# A helical minibinder on a bacterial HEPN domain

The surface that the binder covered on this bacterial HEPN domain-containing protein was formed by two helices and the loop between them. The helices presented acidic side chains around a hydrophobic patch, while the loop offered leucines, prolines and exposed backbone.

Target sequence: MEDSVRTSTKDWLEYAARDLKASVLTLNDPYLTNICLYHCQQTIEKSFKAVLEEFSLRIPKIHSVTTLYEKLPDETKENIPVDINELSTIDDIYIDARYPADLGLLPNGFPLIEQAQEIFEICSRIFADVKKYLK

Starting binder, 87 residues: DDDDDEERRRRRRRRQAFVMRGSRRAVQRILSSGDFGNADKLLRYLDALADYLAGLDDEFQAEADELRRLRDALARRLRRARRRRRQ

The two are predicted to dock like this:
């Protein structure tokens, strides 16, 4: 009946859910793979910011999901273990996916669908774990 | 300055690992499904990526060689599939 989480925390989770839906809608379109990756990163970023909000911690104005994860409470990290190498890859991709002529991960412009699918699986799992944790 | 060079190398290795995994998965998908409808596009992608990695740094030459082997394997299977349809 009554929610155990704060209203502001639910707002962050709602915005994360909207980004996750955008990721789903773009996931298998080879024209939109960079857009899918962008929304995957936003899903994770907002999920971690929801945790910071629930614990009344300062929410940094940053996009790095690696840095946001490191700032989560230790008990949260124990309950939501995440591979730091996966988060670091997502941080690298987030910059590369936004601008043309970037030489990083996108030598021909846009990622493969398989690359978007890999990142989507990570972001979907993290969102689900955060939702379960914050119940 | 050495710390900056090490960070750049770590970023490149992470990026390389990600693109190699995607490339292997894409080739495996086509070979296992037998659907070669997008094979030409993937062949061009593998060529471009191999050239990019080889030009980026000598340490990625083994990965560039792997991509060229994947490309060659895919190209052989595509040619075989096209010959079978003509018979």
């Amino acid at each position: 009946m009554e929610d155990s989480v704060r209203t502001s925390t639910k707002d962050w989770l709602e915005y994360a859910a909207r980004d996750l839906k955008a990721s789903v809608l773009t996931l298998n379109d080879p024209y939109l793979t960079n857009i899918c990756l962008y929304h995957c990163q936003q899903t994770i970023e907002k999920s971690f910011k929801a945790v910071l909000e629930e614990f009344s911690l300062r929410i940094p104005k940053i996009h790095s999901v690696t840095t946001l994860y490191e700032k989560l409470p230790d008990e949260t990290k124990e309950n939501i273990p995440v591979d730091i190498n996966e988060l670091s890859t997502i941080d690298d991709i987030y910059i590369d996916a936004r601008y043309p002529a970037d030489l990083g991960l996108l030598p021909n412009g846009f990622p493969l669908i398989e690359q978007a699918q890999e990142i989507f699986e990570i972001c979907s799992r993290i969102f689900a774990d955060v939702k379960k944790y914050l119940k | 300055d050495d710390d900056d060079d090490e960070e750049r190398r770590r970023r490149r290795r992470r990026r390389q690992a990600f693109v190699m995994r995607g490339s292997r998965r894409a080739v495996q998908r086509i070979l296992s499904s037998g659907d070669f409808g997008n094979a030409d596009k993937l062949l061009r992608y593998l060529d471009a990526l191999a050239d990019y990695l080889a030009g980026l740094d000598d340490e990625f030459q083994a990965e560039a060689d792997e991509l060229r082997r994947l490309r060659d394997a895919l190209a052989r299977r595509l040619r075989r599939a096209r010959r079978r349809r003509r018979q």

Helix 1 of the binder lay against the target helices, and helix 2 followed the loop. Each step applied one or two binder mutations to the parent, the best design up to that point. All structures and all gains, losses and ties described here were computed, not measured.

## Helix 1 and the target helices

Where R21K was made, the binder's predicted affinity slipped. R21 had formed a salt bridge with target E118, and the lysine variant could not be placed reliably on the target. Since the charge was retained, arginine's reach or its broad hydrogen-bonding head probably mattered.

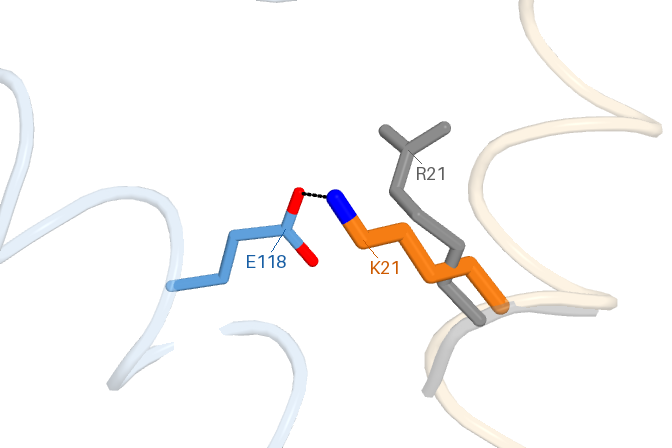
R21K beside target E118, with the old side chain in gray, the new one in orange and the target in blue. Each close-up shows one of several predicted models, with close polar atoms joined by dashes; the text follows the consensus of the predictions, so the two can differ.

Predicted affinity after R14H/R21S was reduced. R14 had rested against target S88 and paired with D92, so this step removed cations facing both D92 and E118. Histidine and serine are shorter and largely uncharged, but without a dependable model the loss could not be divided between them.

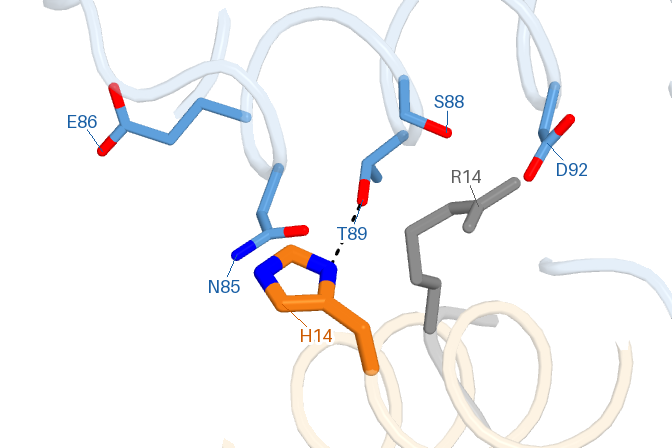
R14H with target N85, S88, T89 and D92.

F18T on the binder sent predicted binding far below the parent's. F18 had sat among target T89, I93, Q115, E118 and I119. The variant had no well-defined position, and small, polar threonine presumably left this patch poorly filled. The starting design remained the parent.

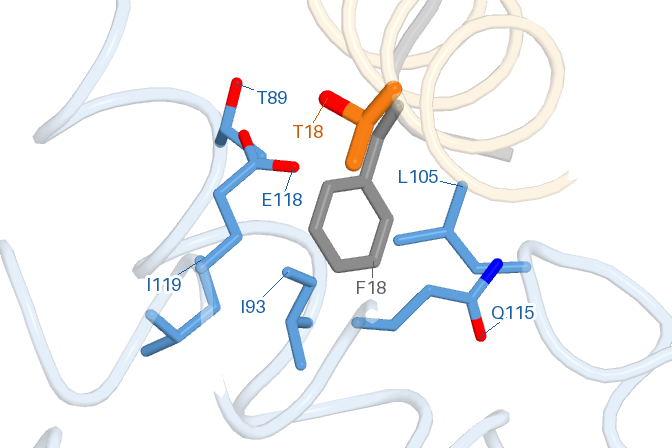
F18T, overlaid on the parent's pose, among target T89, I93, Q115, E118 and I119.

## The connecting loop and helix 2

N38D/L42A seemed to enhance predicted affinity greatly. In the binder's loop, N38 had made no persistent contact, whereas D38 rested against target P30. On helix 2, L42 had leaned on target L112, which alanine only grazed. Helix 1 also adjusted: R14 traded target S88 and D92 for a hydrogen bond to N85, R15 gained a salt bridge to D92, and A26 left E114. The smaller side chain may have let the binder settle differently, though neither mutation was tested alone. Both were carried forward.

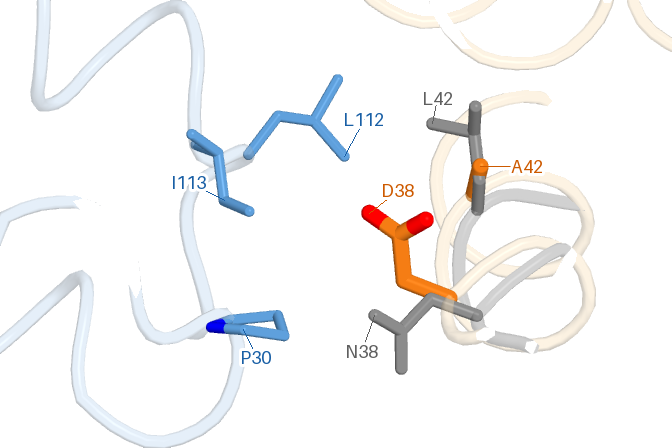
N38D/L42A near target P30, L112 and I113, with the old binder overlaid on the new pose.

## The hydrophobic patch and its flanks

Where F18Y/A48V was introduced, predicted affinity fell steeply. F18 had occupied the patch around target I93 and I119, and A48 had lain against target P107. The new complex was too uncertain to read. A buried tyrosine hydroxyl or a crowding valine could each have been responsible, and the pair was discarded.

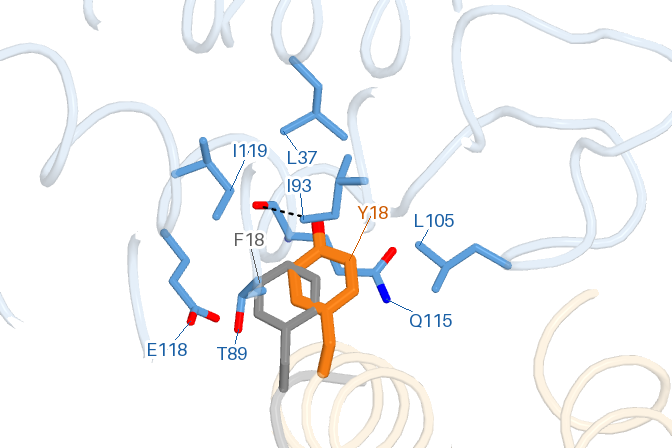
F18Y surrounded by target L37, T89, I93, Q115 and I119.

Computed affinity after K41L was essentially unchanged. K41 had hydrogen-bonded to target T33 and the backbone of P30 and P111, and lain against F110. Leucine kept only a nonpolar contact with P30. Those hydrogen bonds may have been worth little more than the bonds to water they replaced. The parent kept K41.

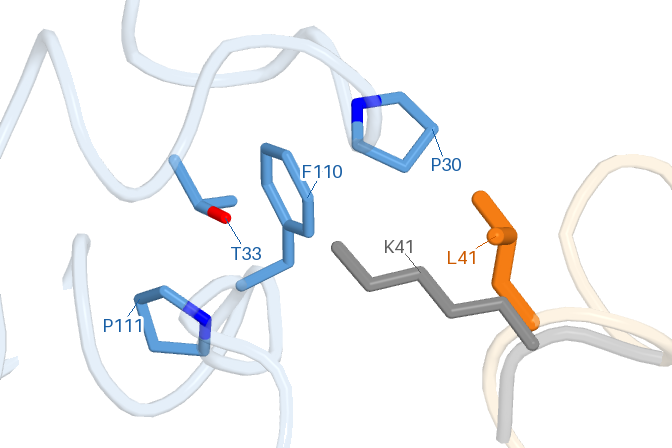
K41L beside target P30, T33, F110 and P111.

R21Q/R44I on the binder put modelled binding far below the parent's. Q21 still reached target E118, but through a neutral hydrogen bond in place of a salt bridge. I44 lost the arginine's faint contact with target N108, and binder Y52 came away from G104. The result agreed with a need for arginine at 21, although position 44 may have contributed.

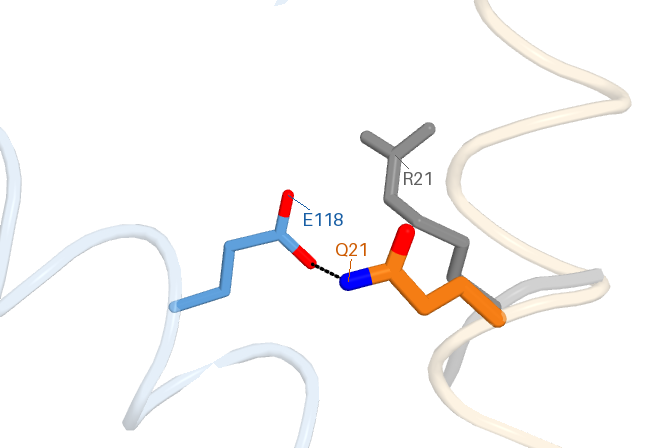
R21Q facing target E118.

F18Q/R25N seemed to diminish predicted affinity severely. It replaced the ring in the hydrophobic patch with a polar amide and removed R25, which had lain along target E114 and paired with E118. No trustworthy arrangement emerged, and either loss might have sufficed.

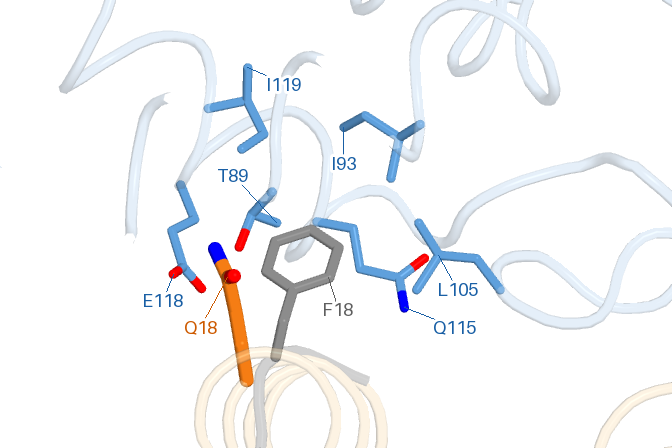
F18Q, overlaid on the parent's pose, among target T89, I93, Q115 and I119.

## Along the acidic face

Where R11L was made, computed affinity dropped. R11, near the start of helix 1, had formed a salt bridge with target D92, whereas leucine merely brushed it. A hydrophobic side chain was probably a poor fit for this polar edge.

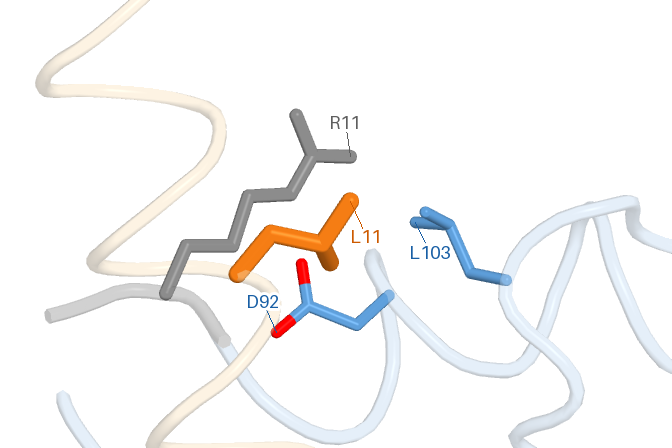
R11L near target D92 and L103, with the old binder overlaid on the new pose.

Predicted affinity after F18W/D38N was sharply reduced. Tryptophan kept much of the phenylalanine's patch, reached target L37 and P111, and hydrogen-bonded to the backbone of Q115, but lost E118. N38 gave up target P30. Binder R14 returned from N85 to S88 and D92, while R15 lost its bridge to D92. The larger ring's new contacts thus brought no net benefit, though the cost could have come from its bulk, the reversal at 38, or both.

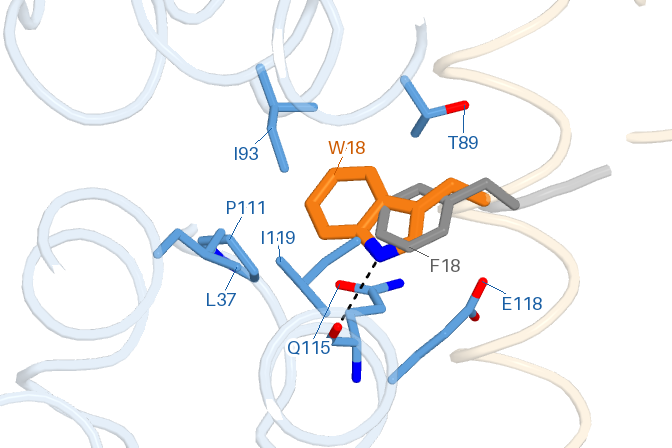
F18W among target L37, T89, I93, P111, Q115 and I119.

R25K/R44V on the binder moved predicted binding down from the parent's. K25 stayed against target E114 but no longer bridged to E118, and V44 lost the slight contact with target N108. Binder R14 also lost its hydrogen bond to N85. As at position 21, lysine appeared an incomplete substitute for arginine, but the second mutation left that uncertain.

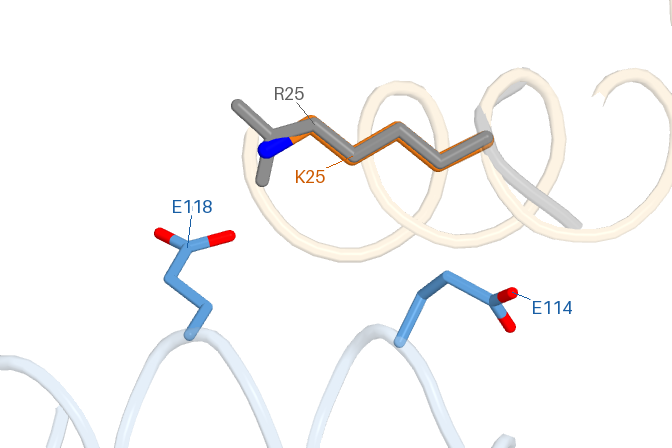
R25K beside target E114 and E118.

R11E seemed to enhance predicted affinity. The salt bridge to target D92 disappeared, and glutamate made no lasting contact. Binder R14, however, left its hydrogen bond with N85 to pair with D92, touch S88 and hydrogen-bond to T89. Because leucine had also removed the bridge, that removal alone could not explain the gain. An acid may have helped position the neighboring arginines or eased repulsion among them. This variant became the parent.

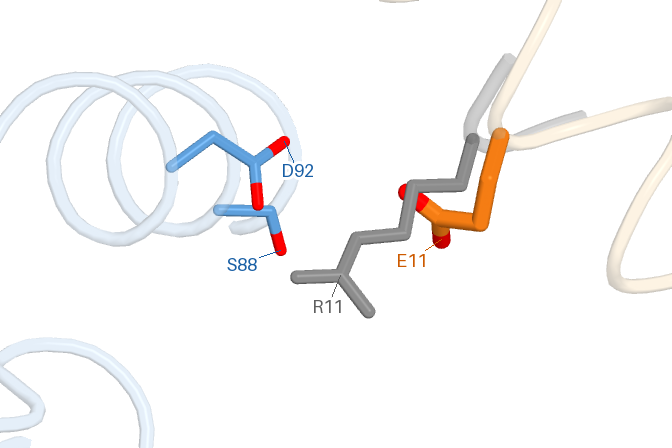
R11E near target S88 and D92.

## Helix 2 against the target loops

Where A42V/L49A was made, modelled affinity climbed. V42, like alanine, only skimmed target L112, and A49 retained little of the leucine's contact with P107. Binder R14 lost its contact with N85 and its hydrogen bond to T89, and R15 its bridge to D92. These contacts did not explain the improvement. Both mutations were carried forward.

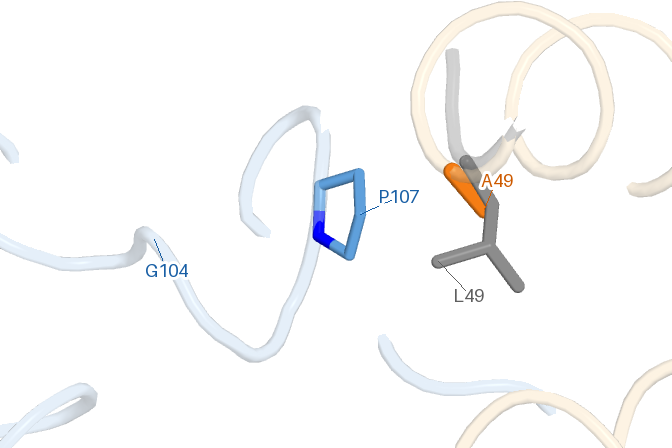
L49A beside target G104 and P107.

Predicted affinity after E11R/K41M was about the same. In this parent, E11 sat against the like-charged target D92, and arginine restored a salt bridge there. M41 lost the lysine's hydrogen bonds and kept only target P30, while binder V42 closed onto L112. The mutations may have offset each other, or position 11 may have mattered less in this background. Neither was retained.

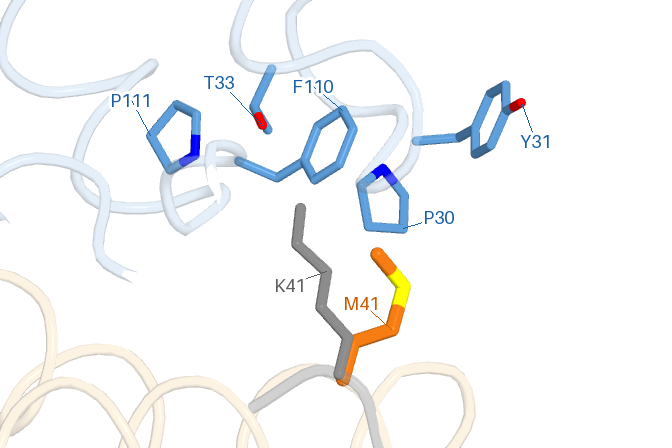
K41M with target P30, T33, F110 and P111.

E11D/K41N on the binder left computed binding level with the parent's. The shorter D11 withdrew from target D92, and binder R15 regained its bridge to that residue. N41 gave up the lysine's hydrogen bonds and only brushed target N108 and L112. Both positions appeared tolerant of these changes, and the parent stood.

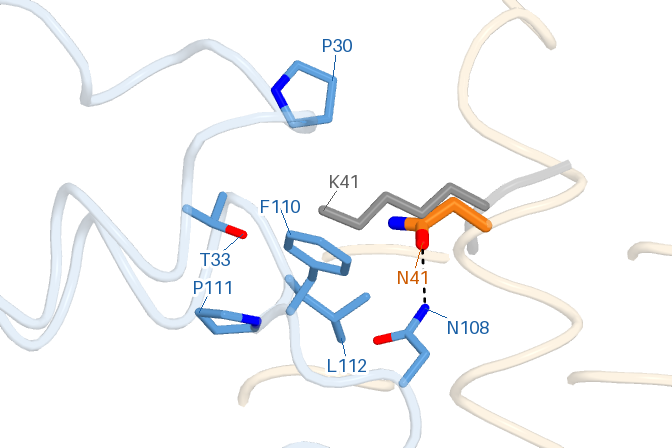
K41N near target P30, T33, N108, P111 and L112.

## Where both binder helices met the long loop

V19W/G22Y seemed to diminish predicted affinity drastically. V19 had lightly touched target L105 and Q115, and G22 had lain close to L112, E114 and Q115. With both aromatics present, the binder found no convincing placement. The light contacts had probably marked a close approach with little spare room, although the two mutations were not separated.

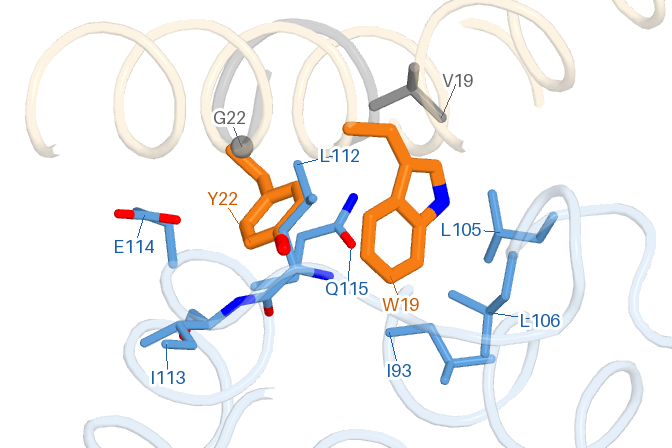
V19W/G22Y, overlaid on the parent's pose, near target L105, L112, E114 and Q115.

Where K41M/A48G was introduced, predicted affinity was preserved. Methionine again exchanged the lysine's hydrogen bonds for contact with target P30 alone, and glycine loosened the contact with target P107. Neither the amine at 41 nor the methyl at 48 appeared essential. The parent was unchanged.

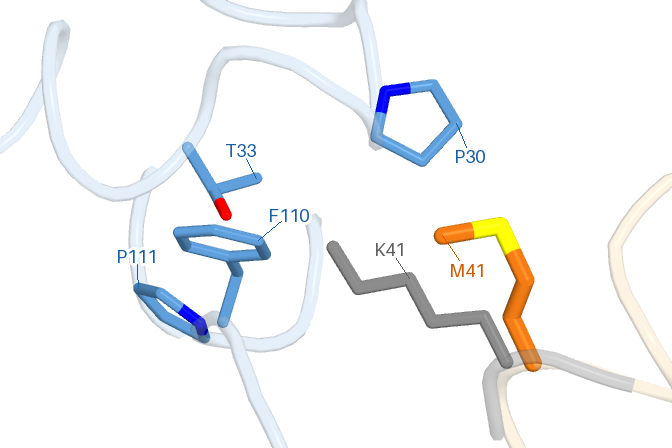
K41M against target P30, with T33, F110 and P111 nearby.

Computed affinity after R15N/R25H was greatly reduced. R15 had paired with target D96 and lain against L105, while R25 had engaged E114 and E118. The variant could not be positioned with confidence. Shorter, largely neutral side chains presumably weakened the charge pairing on both sides of the hydrophobic patch, in unknown shares.

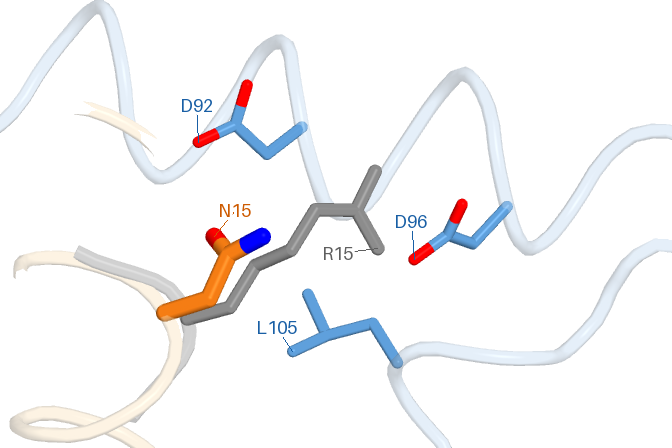
R15N, overlaid on the parent's pose, near target D92, D96 and L105.

## The interface as a whole

The best design came from the A42V/L49A step and differed from the start by R11E/N38D/L42V/L49A. Its interface was modelled with confidence, and its predicted affinity was far above that of the starting binder.

Best binder: DDDDDEERRRERRRRQAFVMRGSRRAVQRILSSGDFGDADKVLRYLDAAADYLAGLDDEFQAEADELRRLRDALARRLRRARRRRRQ

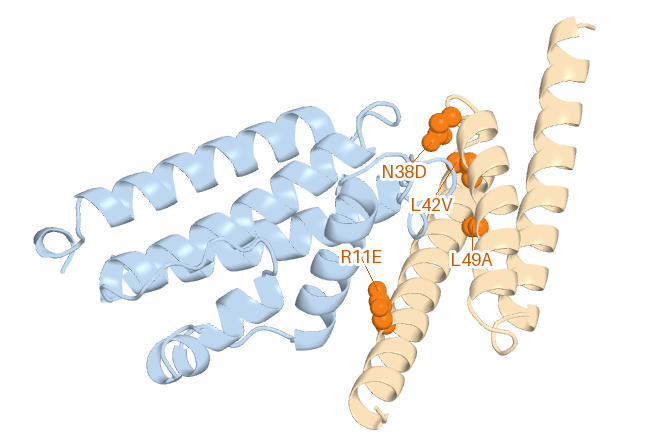
The whole complex, with the target in pale blue, the binder in pale orange and side chains that differ from the start as orange spheres.

On helix 1, the predictions favored phenylalanine at binder position 18, set among target T89, I93, L105 and I119 and flanked by arginines. Binder R14 paired with target D92, R15 with D96, R21 and R25 with E118, and the untested R29 with E114. The evidence was most direct for F18 and R21, each of which was mutated alone. At position 11, glutamate was preferred to leucine and, less consistently, to arginine.

Against the target loops, the predictions favored D38 beside P30 and side chains smaller than leucine at 42 and 49, although these arrived in pairs. Binder Y45 and Y52 covered the region around target P107 but were never varied. Position 41 accepted polar and nonpolar residues despite the lysine's hydrogen bonds.

The predictions argued against replacing F18, whether with smaller, more polar or larger residues, and against exchanging the acid-facing arginines at 14, 15, 21 and 25 for lysine or neutral side chains. They also disfavored placing bulky aromatics at 19 and 22 together, where the binder ran close to the target.